A binder for this bacterial glutaredoxin domain-containing protein has to cover hydrophobic side chains spread over helices and loops while accommodating the charged and polar groups that lie among them. The outcomes below, like the structures behind them, express how a computational model sees the interface, and none is a laboratory measurement.

The target sequence is: MAIIVYSKPACVYCEKAKALLTRLGYEYTVKVVSKDLSLEELFKELGKQVRTIPQIVIDSKHIGGYNELVEYFINKGKINFKGEKID

The starting design, a 93-residue minibinder, is: SHLSKKEKMALYKKNANSFIALLKKFPKSKKAQKLIKLIKTFIDVINEIDPNEPDLKPYDLYGKGHGGGEMAQLRKNTKQLQRKTIKLVKELQ

Modelled complex:
Amino acid sequence: MAIIVYSKPACVYCEKAKALLTRLGYEYTVKVVSKDLSLEELFKELGKQVRTIPQIVIDSKHIGGYNELVEYFINKGKINFKGEKID
Amino acid sequence: SHLSKKEKMALYKKNANSFIALLKKFPKSKKAQKLIKLIKTFIDVINEIDPNEPDLKPYDLYGKGHGGGEMAQLRKNTKQLQRKTIKLVKELQ
């Protein structure tokens, strides 16, 4: 599973997203806006403009921000934390 | 006739723990065990929230808060977990 967290400095929801992923046992890559990429590069990588940070991509699919990440795991609870399928 | 942030957090944790209690009636079910783990993670998320701070809102790229608050999202997540719990319990009975 490949997870990218697009972040910025001093971002409470960015820290919550990373903490959630760590708590669930997932590894992830962090890309920091203005440090690792520009806003324009972020929009190009996501394929659309966004208004909020963080933004999360899982296996090349843009999930959304922190709330969408939480809902992803709740709604995808059929897929376990380390790739084992749950019916 | 409204709940404070702290009271909402306590209510959502109480509800989440009740879902765990129902699922524990099926200790050999792998599906129940995994849903319990997910619900416990959700409780951990609630426990990290400072009850004495204003309700946290998502920030836009320009530093402004947007959308509904963290408590409204927790309510939504609790109802989602409730529905999954009820569905699974019915399948296992």

Initially, the binder's second helix lies against target R23, L24 and I74, the following loop reaches target Y13 and the stretch from V50 to I53, and the third helix meets target N67, E71 and I74. Each mutant is made from, and compared with, the best design so far, called the reference. All changes are in the binder.

## Mutant 1: position 41

T41->L brings a large predicted loss. In the reference, this second-helix threonine rests against target R23 and L24. The mutant cannot be placed reliably on the target, so a poor fit for the larger, wholly nonpolar leucine is only an inference.

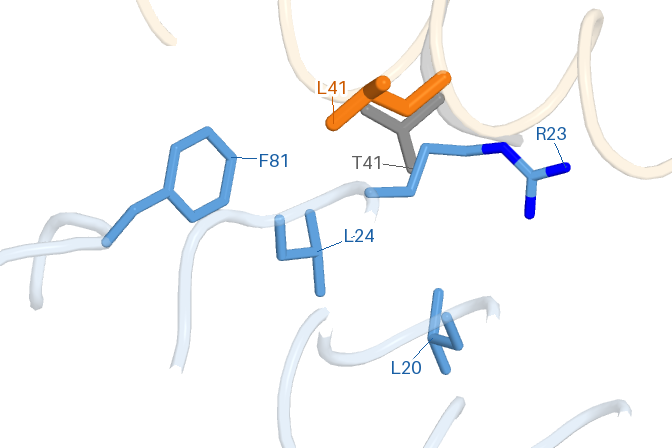
T41->L is overlaid on the reference pose, with the old side chain in gray, the new one in orange and target L20, R23, L24 and F81 in blue. The close-ups each come from a single predicted structure, whose polar contacts are dashed; the text counts only contacts that most of the models share.

## Mutant 2: position 61

With L61->W, predicted affinity rises sharply, and the mutant becomes the reference. The loop leucine lies among target L39, F43 and V50 to I53. Tryptophan keeps the backbone hydrogen bond with target R51, reaches V33 and L42, and adds a hydrogen bond to the V50 backbone, suggesting that the indole suits a hydrophobic pocket with a polar rim. The binder also shifts, moving its second helix from target R23 and L24 toward N80 and F81, so the benefit may extend beyond the pocket.

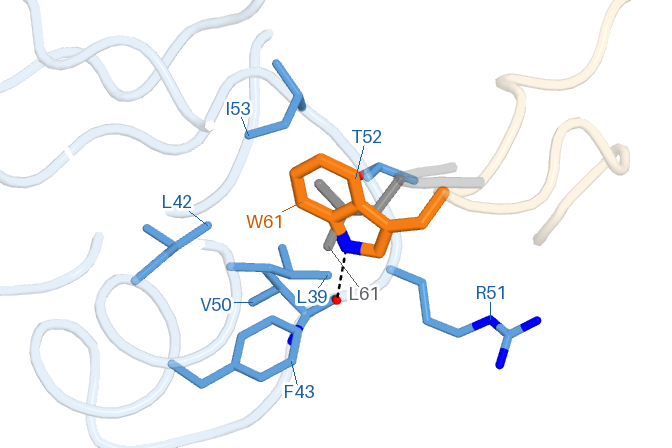
L61->W is shown among target L39, L42, V50, R51 and I53.

## Mutant 3: positions 73 and 77

Pairing Q73->V with N77->L makes predicted affinity fall steeply. On the third helix, Q73 hydrogen-bonds to target N67 and E71, while binder N77 touches target F81. No dependable arrangement emerges for the mutant. Valine cannot make the glutamine's hydrogen bonds, but either change could be responsible.

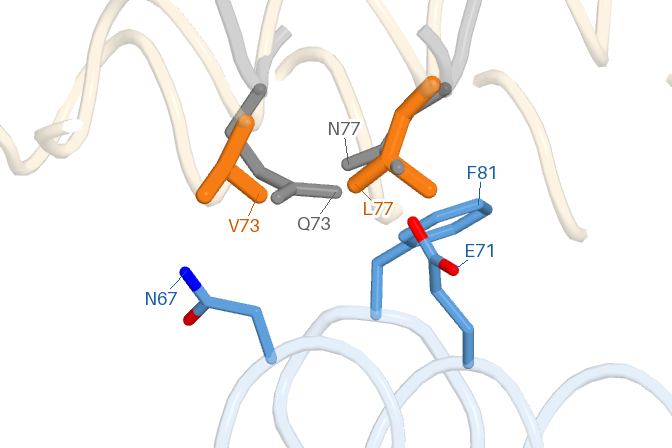
Q73->V and N77->L appear with target N67, E71 and F81.

## Mutant 4: positions 38 and 76

L38->Q and K76->E together cause a large predicted loss and leave the binder's placement uncertain. The second-helix leucine normally covers target I74, N80 and F81, and the third-helix lysine forms a salt bridge with target E71. A polar amide on a largely nonpolar patch and a carboxylate facing another carboxylate are both plausible costs.

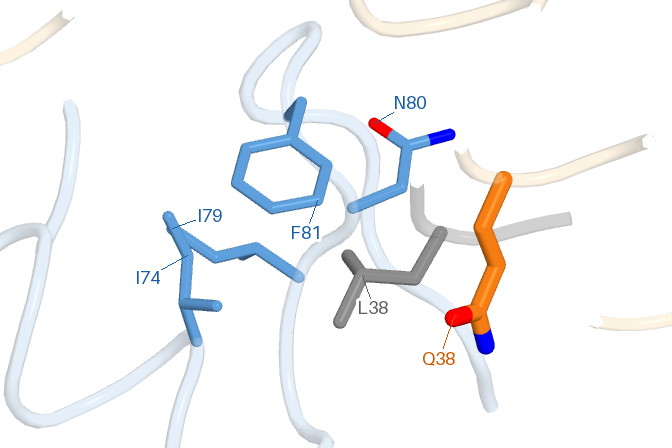
L38->Q is drawn beside target I74, N80 and F81.

## Mutant 5: position 41

T41->W sends predicted affinity far below the reference. In the shifted pose, the threonine sits against target N80 and K82 and hydrogen-bonds to the backbone of F81. The mutant yields no trustworthy complex, perhaps because, as with leucine earlier, a bulky side chain keeps the helix from approaching closely.

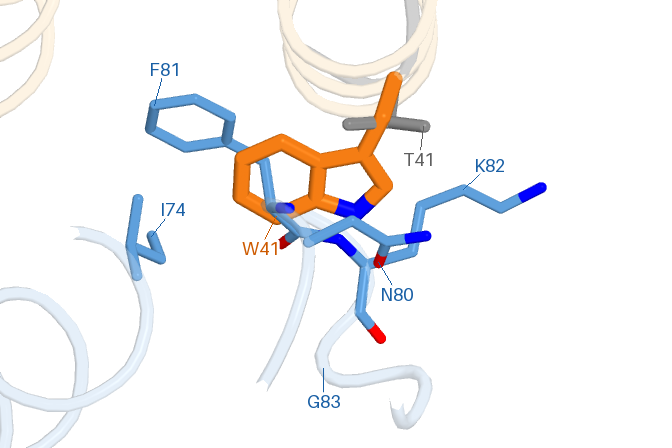
T41->W is superimposed on the reference pose near target N80, F81 and K82.

## Mutant 6: position 44

For D44->T, the predicted loss is large. The second-helix aspartate forms a salt bridge with target K82, whereas threonine lies against target R23, and binder T41 also loses touch with that lysine. The negative charge probably helps to position this helix.

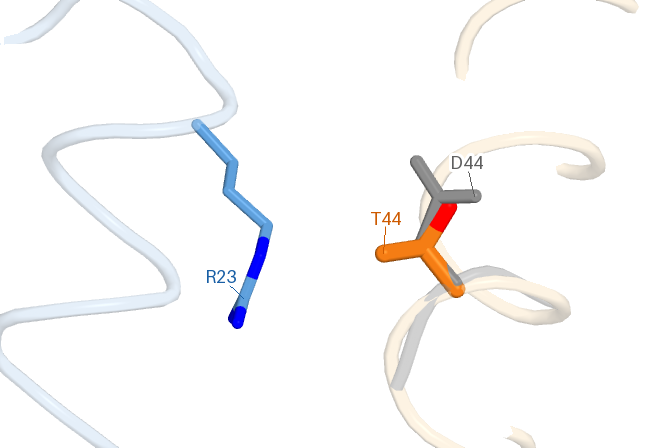
D44->T is shown near target R23, with the old binder laid onto the new pose.

## Mutant 7: positions 41 and 73

T41->S with Q73->F gives a predicted gain, and both are carried forward. Serine preserves the threonine's contacts, including the hydrogen bond to the target F81 backbone. Phenylalanine trades hydrogen bonds with target N67 and E71 for packing against those residues and F81. Meanwhile, binder N77 gains a hydrogen bond to target E71, and binder W61 loses its backbone bond to target R51. Aromatic packing is an attractive explanation, although neither change is tested alone.

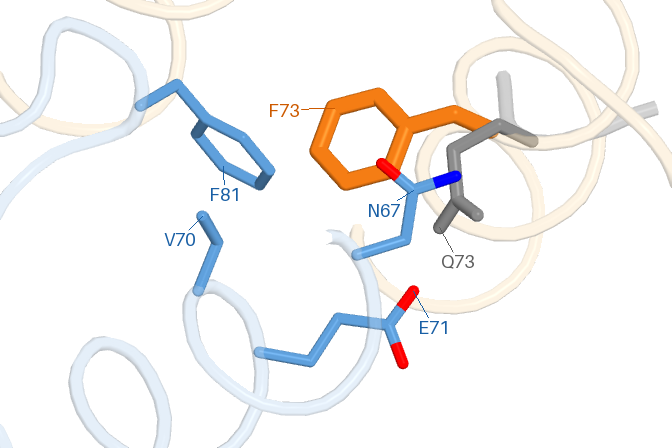
Q73->F appears among target N67, V70, E71 and F81.

## Mutant 8: positions 41, 45 and 76

When S41->K, V45->L and K76->S are combined, predicted affinity falls sharply, and no reliable pose remains. The changes remove the hydroxyl bonded to target F81, enlarge a second-helix valine lying against target F81 and K82, and eliminate the salt bridge to target E71. Crowding and lost charge pairing may both contribute.

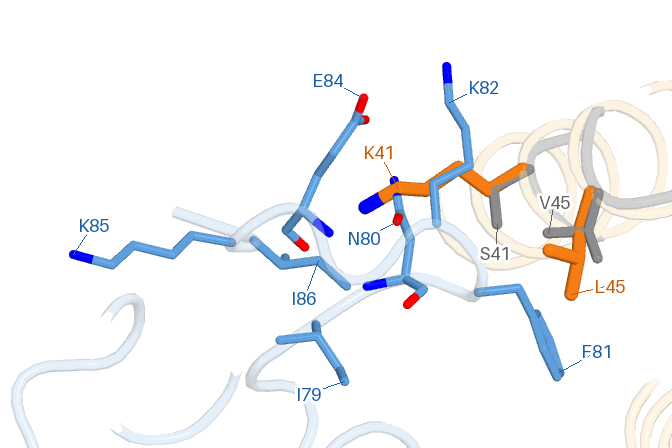
S41->K and V45->L are overlaid on the reference pose beside target N80, F81 and K82.

## Mutant 9: positions 9, 42 and 80

M9->K, F42->L and Q80->F produce a predicted loss. Position 9, on the first helix, has no lasting target contact, and leucine at 42 still meets target F81. The new third-helix phenylalanine only grazes target I74 and N75. Binder F73 loses its packing with target E71, and binder K84 its hydrogen bond to target N75, so the third helix may be less well seated.

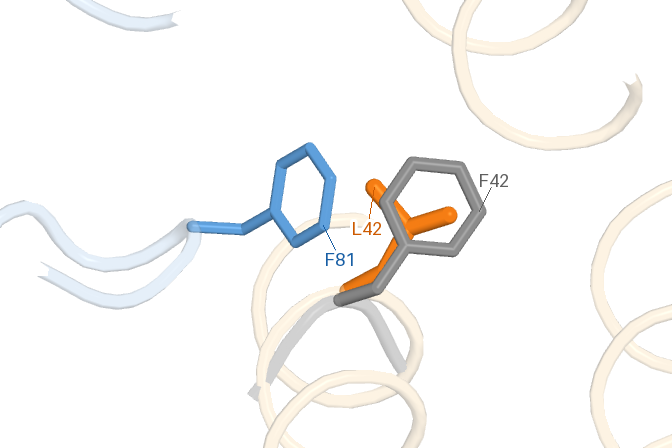
F42->L is shown next to target F81.

## Mutant 10: positions 38 and 45

L38->I plus V45->Q results in a large predicted loss, with no well-defined complex. Both original side chains contact target F81 from the second helix. Isoleucine branches closer to the backbone and glutamine is longer and polar, so either might disturb the nonpolar surroundings of that ring.

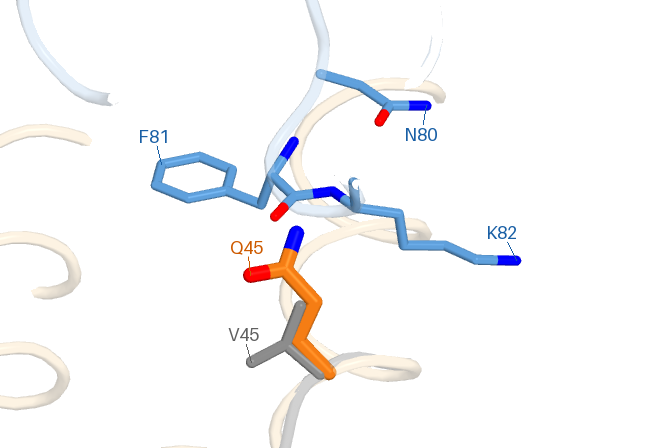
V45->Q is laid onto the reference pose near target N80, F81 and K82.

## Mutant 11: positions 47, 61 and 80

With N47->D, W61->L and Q80->R, predicted affinity rises, making this the new reference. Arginine forms a salt bridge with target E71 where glutamine had no steady partner, while position 47 stays off the interface. Leucine gives up target V33 and L42 but restores the backbone bond with R51, and binder L56, Y59 and Y62 gain contacts with target V12, I53 and R51, respectively. Since tryptophan was strongly favored as a single change, this does not establish leucine as the better residue.

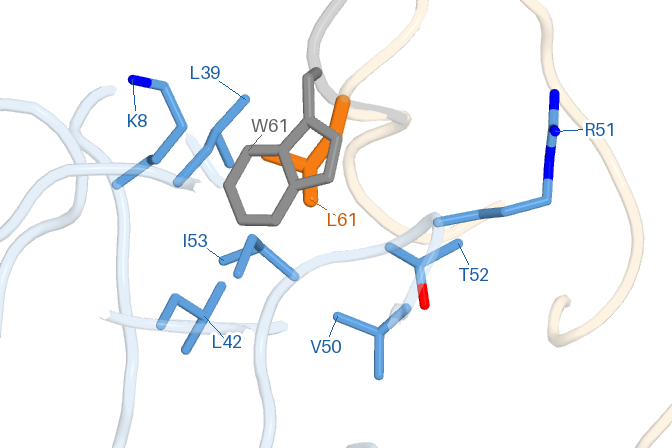
W61->L is drawn among target L39, L42, V50, R51 and I53.

## Mutant 12: positions 26 and 62

The loop changes F26->Y and Y62->F lead to a predicted loss. Position 26 has no persistent target contact, and phenylalanine at 62 keeps target R51 while adding L39. However, binder L56 leaves target V12, and the backbone hydrogen bonds from binder G69 and E70 to target N67 and Y13 disappear, which may outweigh the added packing.

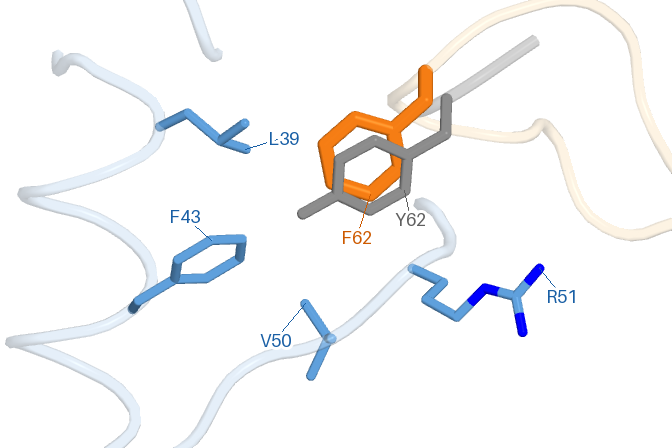
Y62->F appears with target L39, F43, V50 and R51.

## Mutant 13: positions 42 and 61

F42->D and L61->I lower predicted affinity greatly, and the binder cannot be positioned with confidence. Aspartate puts a charge where a ring lay against target F81. Isoleucine alters the shape presented to target L39, V50, R51 and I53. Their separate costs are unknown.

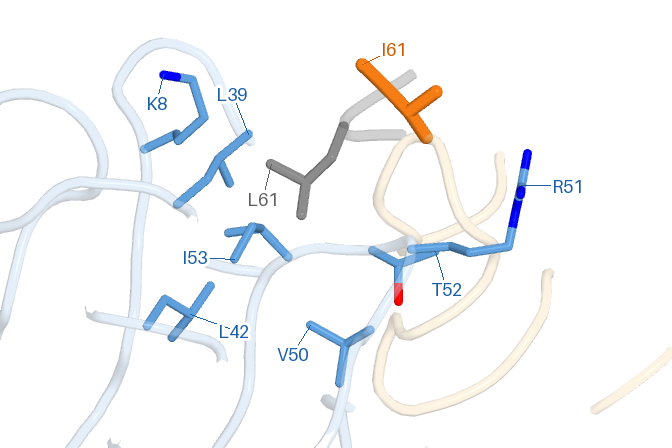
L61->I is superimposed on the reference pose near target L39, V50, R51 and I53.

## Mutant 14: positions 41, 57 and 61

Together, S41->G, K57->Y and L61->H give a large predicted loss. Glycine loses the serine's hydrogen bond to target F81, and tyrosine, like the loop lysine it replaces, merely brushes target Y13. Histidine only skims target R51 and T52, without the leucine's hydrophobic packing or backbone bond. Both the second helix and the loop seem to lose anchorage.

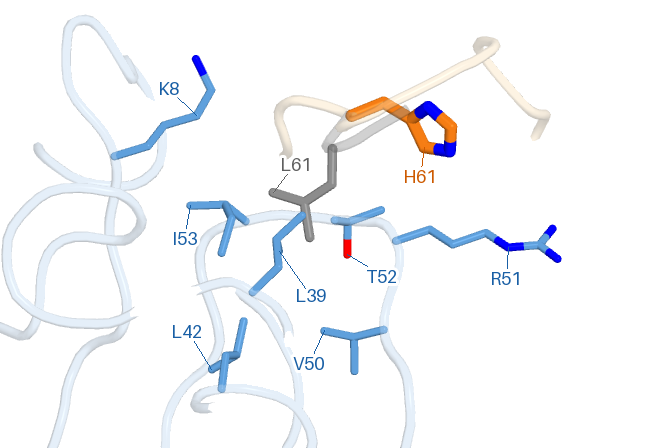
L61->H is shown with target L39, V50, R51, T52 and I53.

## Mutant 15: positions 42, 56 and 57

F42->L, L56->E and K57->P leave predicted affinity about level, so the reference stands. Leucine at 42 maintains contact with target F81. Binder position 56 releases target V12 and Y13, and position 57 loses its light touch on the latter, while binder E70 exchanges one hydrogen bond to that tyrosine for another. This part of the loop appears tolerant, unless opposing effects cancel.

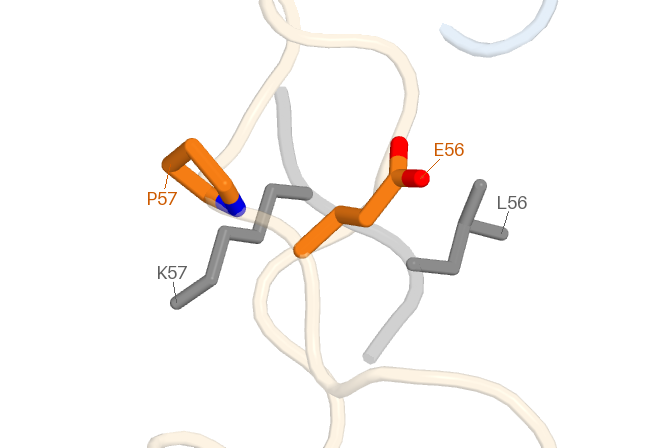
L56->E and K57->P are shown with the old binder laid onto the new pose and no target residue near enough to draw.

## Mutant 16: positions 44, 45 and 77

After D44->T, V45->A and N77->I, predicted affinity falls steeply. Threonine forfeits the salt bridge to target K82, alanine no longer reaches that lysine, and isoleucine touches target E71 without the asparagine's hydrogen bond. Binder G68 and G69 also lose their backbone bonds to target N67. D44->T was costly alone and probably contributes here.

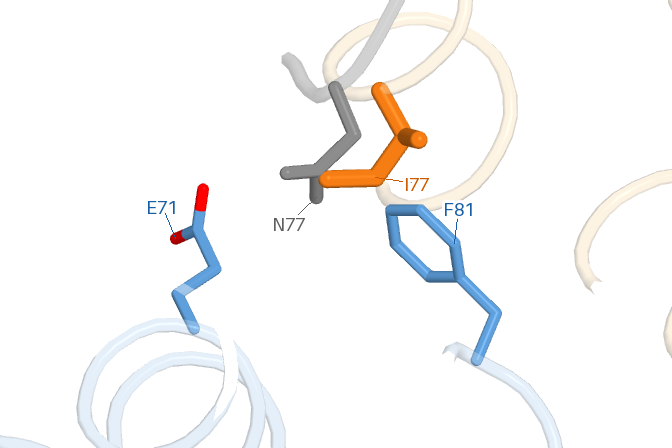
N77->I is drawn beside target E71 and F81.

## Mutant 17: positions 39, 55 and 62

I39->T, D55->E and Y62->F yield a predicted gain and all enter the reference. Position 39 on the second helix and position 55 in the loop have no stable target contacts before or after, and either ring at 62 rests against target R51. The contacts do not explain the improvement.

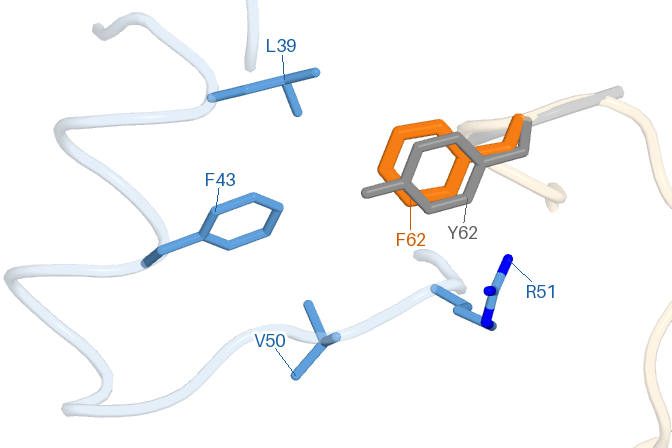
Y62->F is shown near target L39, F43, V50 and R51.

## Mutant 18: positions 9 and 62

With M9->K and F62->Y, predicted affinity is essentially unchanged, and neither is kept. Position 9 remains off the interface, and tyrosine meets target R51 as phenylalanine does. Given the opposite outcomes of mutants 12 and 17, the hydroxyl at 62 probably matters little.

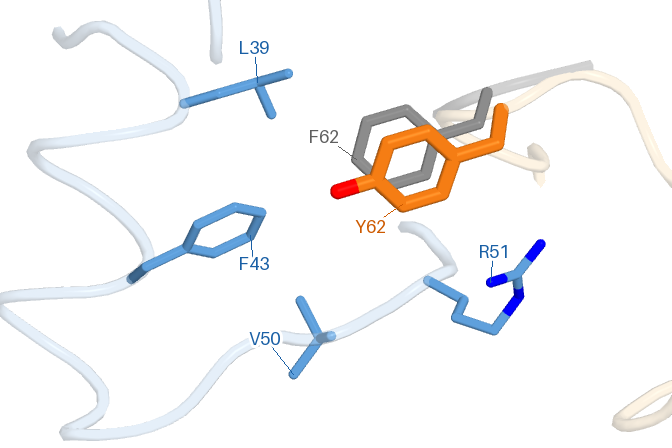
F62->Y appears beside target L39, F43, V50 and R51.

## What the predictions favor

The best design is mutant 17, which has a confidently modelled interface and a large predicted gain over the start. It carries I39->T, T41->S, N47->D, D55->E, Y62->F, Q73->F and Q80->R.

Its sequence is: SHLSKKEKMALYKKNANSFIALLKKFPKSKKAQKLIKLTKSFIDVIDEIDPNEPELKPYDLFGKGHGGGEMAFLRKNTKRLQRKTIKLVKELQ

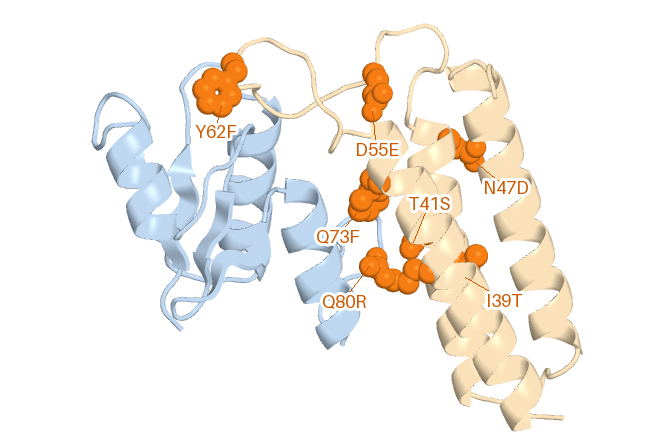
The final complex is shown with the target in pale blue, the binder in pale orange and the side chains that differ from the start as orange spheres.

The predictions favor surrounding target F81 with nonpolar side chains, here binder L38, F42, V45, F73 and L81, alongside a small hydroxyl-bearing residue at 41 that bonds to its backbone. In the binder loop, they favor leucine or tryptophan at 61 against target L39 and I53, supported by backbone hydrogen bonds. They also favor complementary polar groups: acidic residues at binder 44 and 48 near target K82, and binder K76, N77 and R80 facing target E71.

The clearest things to avoid, each tested alone, are bulk at binder position 41 and replacing the aspartate at 44 with threonine. Combined changes argue more tentatively against polar residues at 38, 42 and 45, histidine or isoleucine at 61, loss of the positive charge at 76, and aliphatic residues at 77.